The target was HP0268 domain-containing protein.

Target sequence: MTLKLAKQTKTAKQKTITLEEMEKELAKNNGQKIFYFDHDNPHKDMKAVIEHFEDEGYSVYFKEVRFGLDENDYLYEVHIL

Starting nanobody, numbered sequentially: QVQLVESGGGLVQAGGSLRLSCAASGSFSNVYEVGWYRQAPGKQREVVATSWSGGSLKYADSVKGRFTISRDNDKNTVDLQMNNLKPEDTADYYCRAIIITDFNILYDYWGQGTQVTVSS

Co-folded model of the target and the binder:
């Protein structure tokens, strides 16, 4: 499965990450990392990410980081440890 | 690390104008979003105006046509021009900057605030 990362700017090219790439990032960071995802990821995909890492024995904390005045002015924060 | 310092607050009569400035220790040219927020006594902090990386400007309905947000990348400042001020604009005003790195790290910076009081 492929997920949309938070962009550095709202006009930046959309970057993506796979679950396998997330596992590699966790390994580089002693089994813990915070990921920021674009709001344009389907809810089912965000749920699947959480379930995948919980099934692998991680604690997963999920929240929306909201800002600005638009209904689309938020990001998903996923903290895996 | 980015530090935000607000200035330009004070006491002004209704119908008057103030210009708030937010000075950053780092560049605003690559921020995800920068904006002005306010908090009146006994109320929750609310967004007033934002400017995001694409140059798009957004305003709360209560300030549209009266307030203007602008950036100066040479001075690393974000200003809020407030015209036709009303007593309900009385609040502490805060600058906020959100930076997202190409390593997927989010930094959420707030200034300490500047007080605006609008007398009738």
């Amino acid at each position: 499965m492929t997920l949309k990362l938070a962009k550095q700017t709202k006009t930046a090219k959309q970057k993506t990450i796979t679950l396998e790439e997330m596992e590699k990032e966790l390994a580089k960071n002693n089994g813990q990392k915070i990921f920021y995802f674009d709001h344009d990821n389907p809810h089912k995909d965000m749920k699947a990410v959480i379930e995948h890492f919980e099934d692998e024995g991680y604690s997963v904390y999920f929240k929306e980081v909201r800002f600005g005045l638009d209904e689309n002015d938020y990001l998903y924060e996923v903290h895996i440890l | 690390q980015v530090q935000l310092v607000e200035s330009g607050g004070g006491l002004v009569q209704a119908g008057g104008s103030l210009r708030l400035s937010c000075a950053a220790s780092g560049s605003f040219s690559n921020v995800y979003e920068v904006g002005w927020y306010r908090q009146a006594p006994g109320k929750q902090r609310e967004v007033v105006a934002t400017s995001w990386s694409g140059g798009s400007l957004k305003y709360a309905d209560s300030v549209k046509g009266r307030f203007t947000i602008s950036r100066d990348n040479d001075k690393n400042t974000v200003d809020l021009q407030m015209n036709n001020l009303k007593p309900e604009d009385t609040a502490d005003y805060y600058c906020r900057a959100i930076i997202i790195t190409d390593f997927n790290i989010l930094y959420d910076y707030w200034g300490q605030g500047t007080q605006v009081t609008v007398s009738s």

All structures and binding effects here were computed, and none was measured.

## Positions 52 and 54

The first variant changed the binder's CDR2 from W to L at position 52 and G to D at position 54. W52 had packed against target K10, while G54 grazed target T11. Predicted affinity was essentially unchanged, and the starting design remained the current lead. Both new residues contacted K10, but placing an acid beside this lysine brought no net gain.

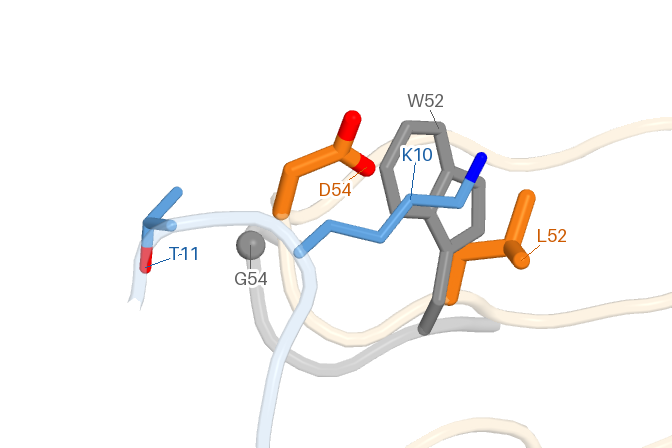
W to L at 52 and G to D at 54 near target K10 and T11, with old side chains gray, new ones orange and target residues blue. Each close-up shows one of several predicted models, with close polar atoms joined by dashes; the description keeps to bonds found in a majority of the models.

## Positions 33 and 104

The substitutions were E to N at position 33 and N to K at position 104. E33 had touched target F67, near the like-charged target D73, and N104 had packed on target Y36 and hydrogen-bonded to its backbone. The variant scored far below the current lead. No reliable binding pose emerged, leaving the cause unresolved.

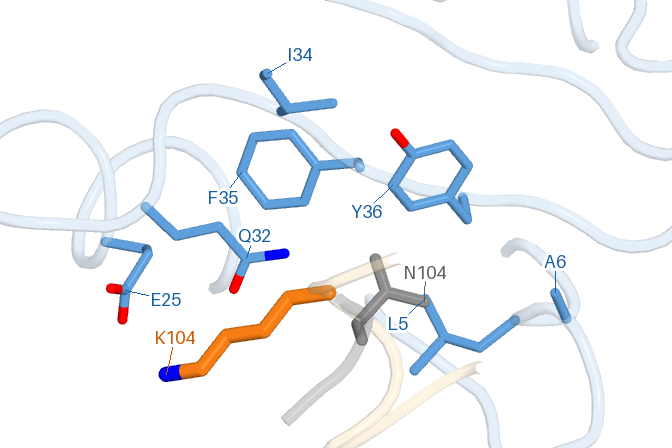
N to K at 104, with target L5, A6 and Y36.

## Positions 32 and 106

Y to W at position 32 was paired with L to F at position 106. Y32 had rested against target T9, K10 and F67, and L106 against target Y36. The pair was computed to be strongly unfavorable. Both substitutions added bulk, so crowding was plausible, but the complex was too uncertain to show it.

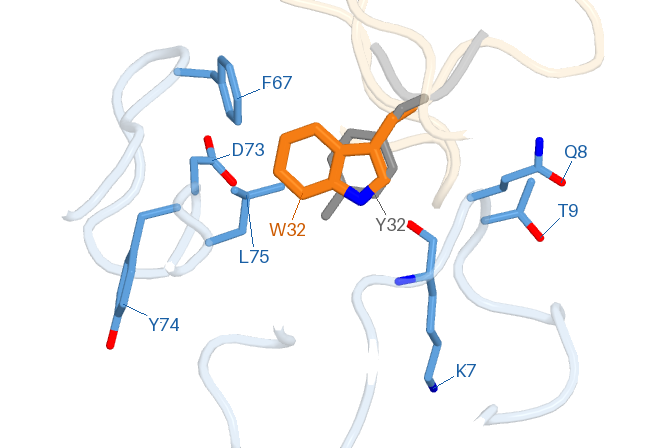
Y to W at 32, with target T9, F67 and L75.

## Position 32

Y to L at position 32 replaced the CDR1 ring that contacted target T9, K10 and F67. The modelled interaction was about as strong as before, and the substitution was not kept. L32 lost K10 but retained T9 and F67, suggesting that an aliphatic side chain could provide the useful packing.

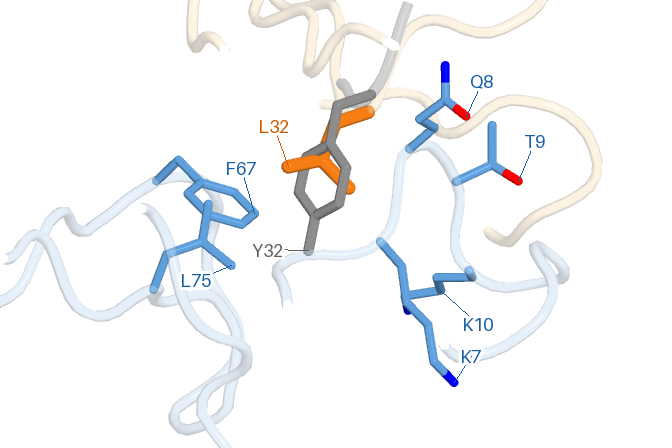
Y to L at 32, with target T9, K10 and F67.

## Positions 32, 59 and 103

This variant combined Y to W at position 32, Y to R at position 59 and F to Y at position 103. Y32 had contacted target T9, K10 and F67, while Y59 and F103 only brushed target L69 and K33, respectively. Predicted affinity was much lower, and the binder could not be placed reliably. Both variants containing W32 had now behaved this way, although neither isolated it.

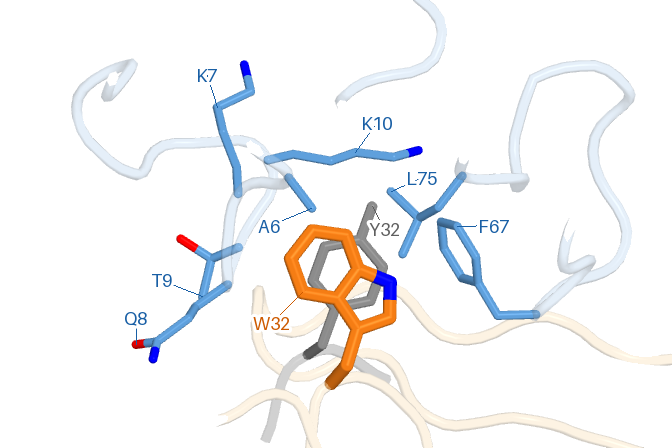
Y to W at 32, with target T9, K10 and F67.

## Position 52

W to L at position 52, on its own, removed the indole lying against target K10. The variant scored level with the current lead and was set aside. L52 contacted target D73 instead, so the large ring appeared dispensable in this background.

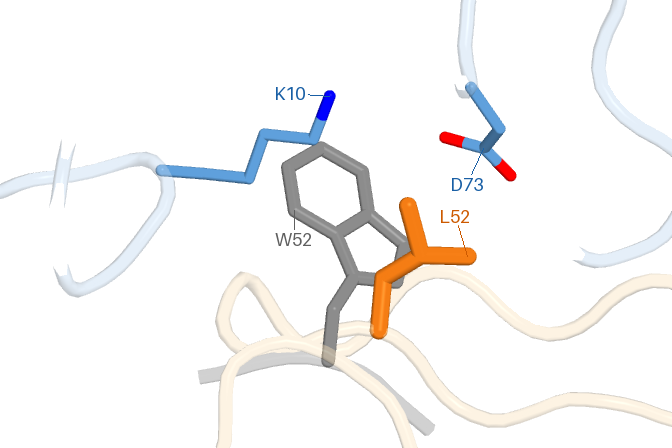
W to L at 52, with target K10 and D73.

## Positions 54, 58 and 102

The substitutions were G to D at position 54, K to N at position 58 and D to E at position 102. G54 had grazed target T11, K58 had formed a salt bridge with target D70, and D102 had packed on target Q8. The combination was computed to be favorable and became the current lead.

D54 contacted target K10, N58 brushed target L69, and E102 lay loosely by target Q8 and K15. The salt bridge was gone, but binder E33 also no longer sat near target D73. Reduced repulsion and a more acidic surface facing the target's lysines may have helped, though no single substitution could be credited.

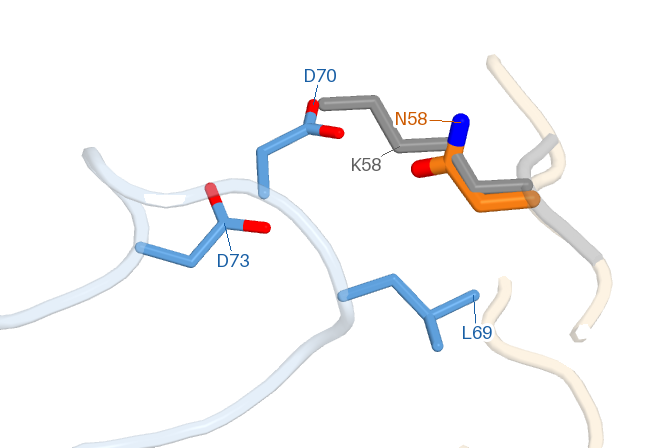
K to N at 58, with target L69, D70 and D73.

## Position 98

I to T at position 98 altered a CDR3 residue packed against target F67. The modelled interaction got weaker. T98 still touched F67, but a smaller, polar side chain probably covered the ring less well. Binder Y37 also lost its hydrogen bond to the target G68 backbone.

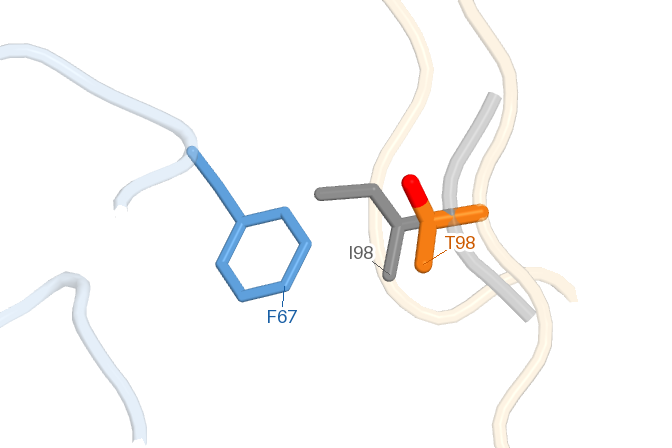
I to T at 98, with target F67.

## Position 56

S to D at position 56 introduced an acid where serine had lightly touched target K10. Predicted affinity held steady, and S56 was retained. D56 formed a salt bridge with K10, whose benefit may have been offset by the cost of shedding water from the charges.

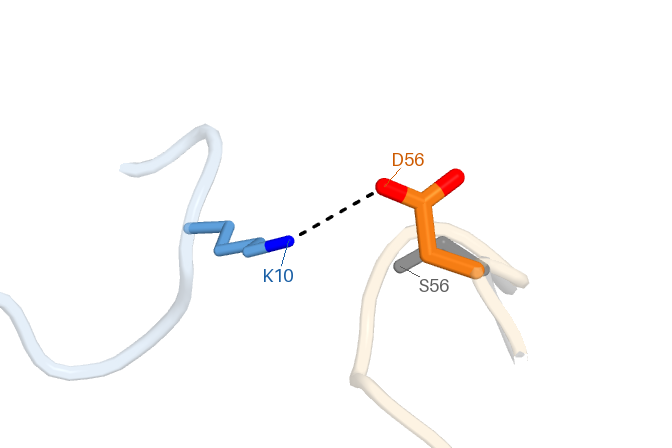
S to D at 56, with target K10.

## Positions 53, 59 and 104

This variant carried S to N at position 53, Y to S at position 59 and N to Y at position 104. S53 had packed on target T9 and hydrogen-bonded to the target K10 backbone. Y59 had grazed target L69, and N104 had bonded to the target Y36 backbone.

The variant scored far below the current lead. N53 kept T9 and S59 stayed near L69, while Y104 lay against target L5 and K15. Both backbone hydrogen bonds were lost, and this or the added bulk at 104 may have contributed.

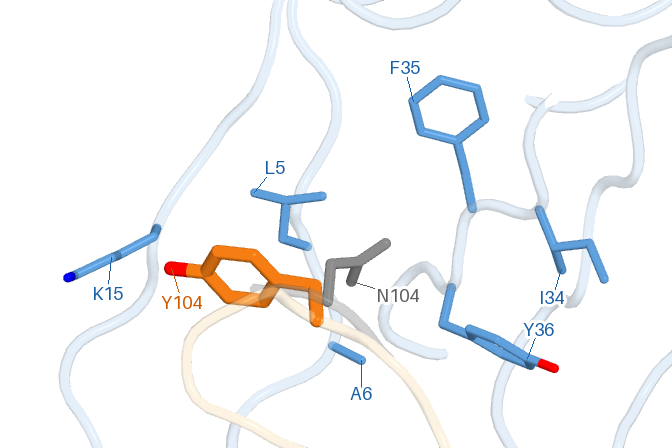
N to Y at 104, with target L5, K15 and Y36.

## Positions 33 and 104

E to M at position 33 accompanied N to A at position 104. E33 by now only skimmed target G68, while N104 still bonded to the target Y36 backbone. Predicted affinity was higher, and this variant became the current lead.

M33 packed on target F67, and A104 on target L5 and A6. Binder R96 also met F67, and binder E102 gained a backbone hydrogen bond with target K15. Nonpolar side chains probably suited these hydrophobic surfaces, though their contributions were not separated. The backbone bonds made by binder S53 and N104 disappeared here too, so their loss alone was unlikely to explain the preceding result.

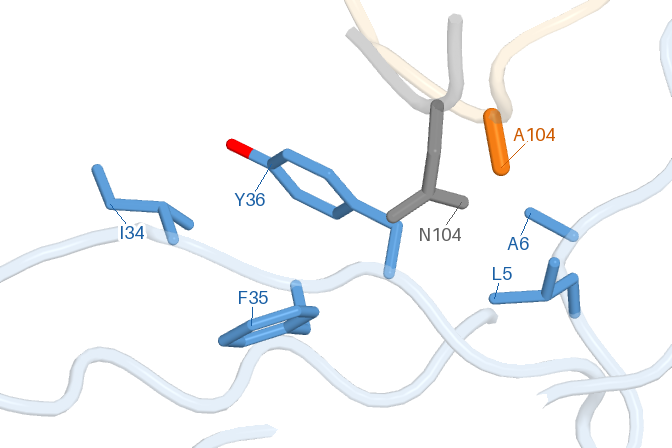
N to A at 104, with target L5, A6 and Y36.

## Position 59

Y to N at position 59 changed a residue in marginal contact with target L69. The substitution was computed to be neutral and was not adopted. N59 was similarly peripheral, suggesting that the ring contributed little to the interface.

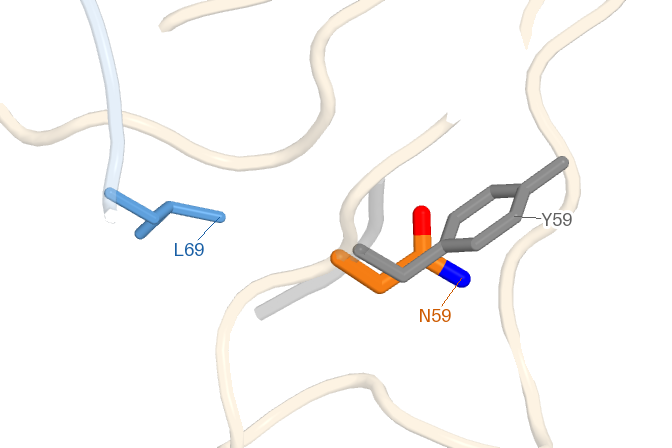
Y to N at 59, with target L69.

## Position 58

N to Y at position 58 enlarged another side chain that brushed target L69. The variant scored below the current lead. Y58 made only glancing contact with target K10 and L69, which did not explain the decline.

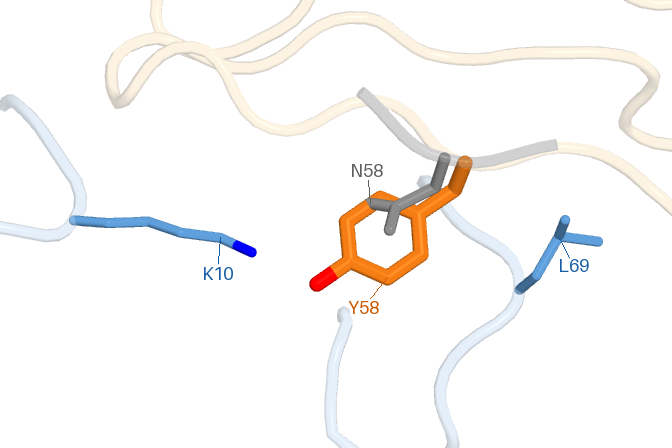
N to Y at 58, with target K10 and L69.

## Position 50

T to A at position 50 trimmed a residue at the edge of target F67. The modelled interaction was little changed, and T50 stayed. A50 made no persistent target contact, while binder L106 replaced binder R96 against F67, perhaps a roughly even exchange.

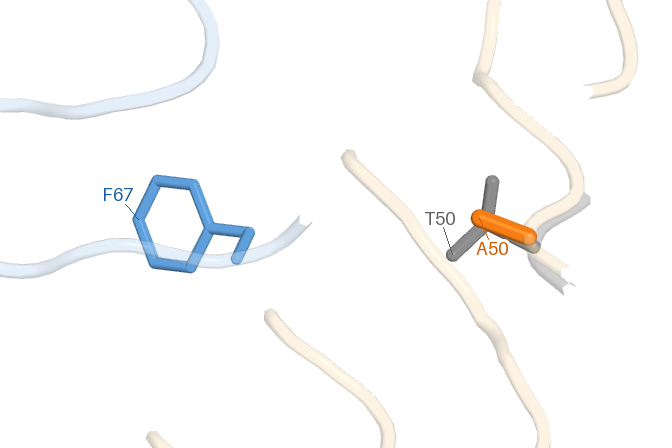
T to A at 50, with target F67.

## Positions 52, 102 and 104

The substitutions were W to Y at position 52, E to L at position 102 and A to F at position 104. W52 had contacted target K10, F67, G68 and D73. E102 had a backbone hydrogen bond with target K15, and A104 packed on target L5 and A6.

The set was computed to be unfavorable. Y52 hydrogen-bonded to D73 but lost F67 and G68, L102 packed on target Q8 without the K15 bond, and F104 touched L5 and K15. Reduced coverage of F67 or excess bulk at 104 could have been responsible.

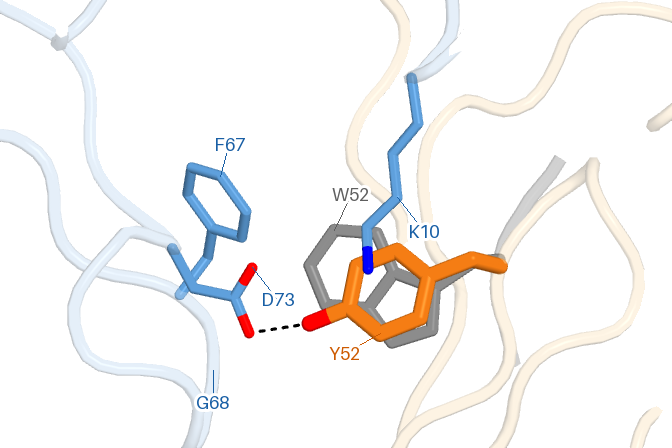
W to Y at 52, with target K10, F67, G68 and D73.

## Position 32

Y to L at position 32 was revisited in the current lead, where Y32 still contacted target T9, K10 and F67. Predicted affinity was higher, and the substitution was kept. L32 again retained T9 and F67, but now binder I100 reached target L75, and binder L106 reached target V65 and L75. The smaller residue may have let CDR3 settle onto this hydrophobic patch, a benefit that apparently depended on the intervening substitutions.

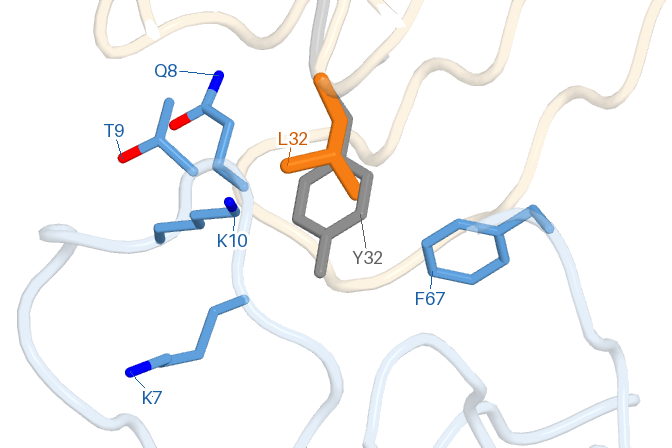
Y to L at 32, with target T9, K10 and F67.

## Overall design and target preferences

This last variant was the best overall and scored far above the starting nanobody, with a confidently predicted interface. It carried L32, M33, D54, N58, E102 and A104.

Final sequence: QVQLVESGGGLVQAGGSLRLSCAASGSFSNVLMVGWYRQAPGKQREVVATSWSDGSLNYADSVKGRFTISRDNDKNTVDLQMNNLKPEDTADYYCRAIIITEFAILYDYWGQGTQVTVSS

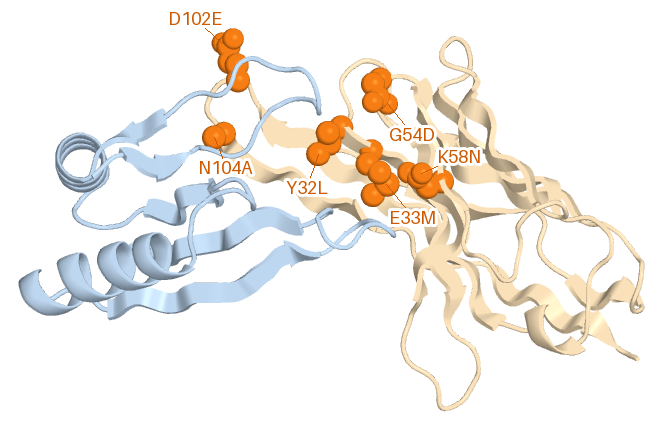
The final complex, with the target pale blue, the binder pale orange and side chains differing from the start as orange spheres.

The predictions favored nonpolar packing around target F67, supplied by binder L32, M33, W52 and I98, with binder Y37 and R96 hydrogen-bonding to the target backbone at F67 and R66. In CDR3, aliphatic I100 and L106 extended this packing to target L75, and a small A104 sat against target L5. Binder S56 and E102 provided polar contacts with target K10 and K15.

The predictions argued against threonine at binder position 98 and tyrosine at 58. Tryptophan at 32 and large residues at 104 also appeared worth avoiding, although they were only tested alongside other substitutions. Salt bridges offered little guidance, since adding one to target K10 was computed to be neutral and the one to target D70 was lost in a variant with higher predicted affinity.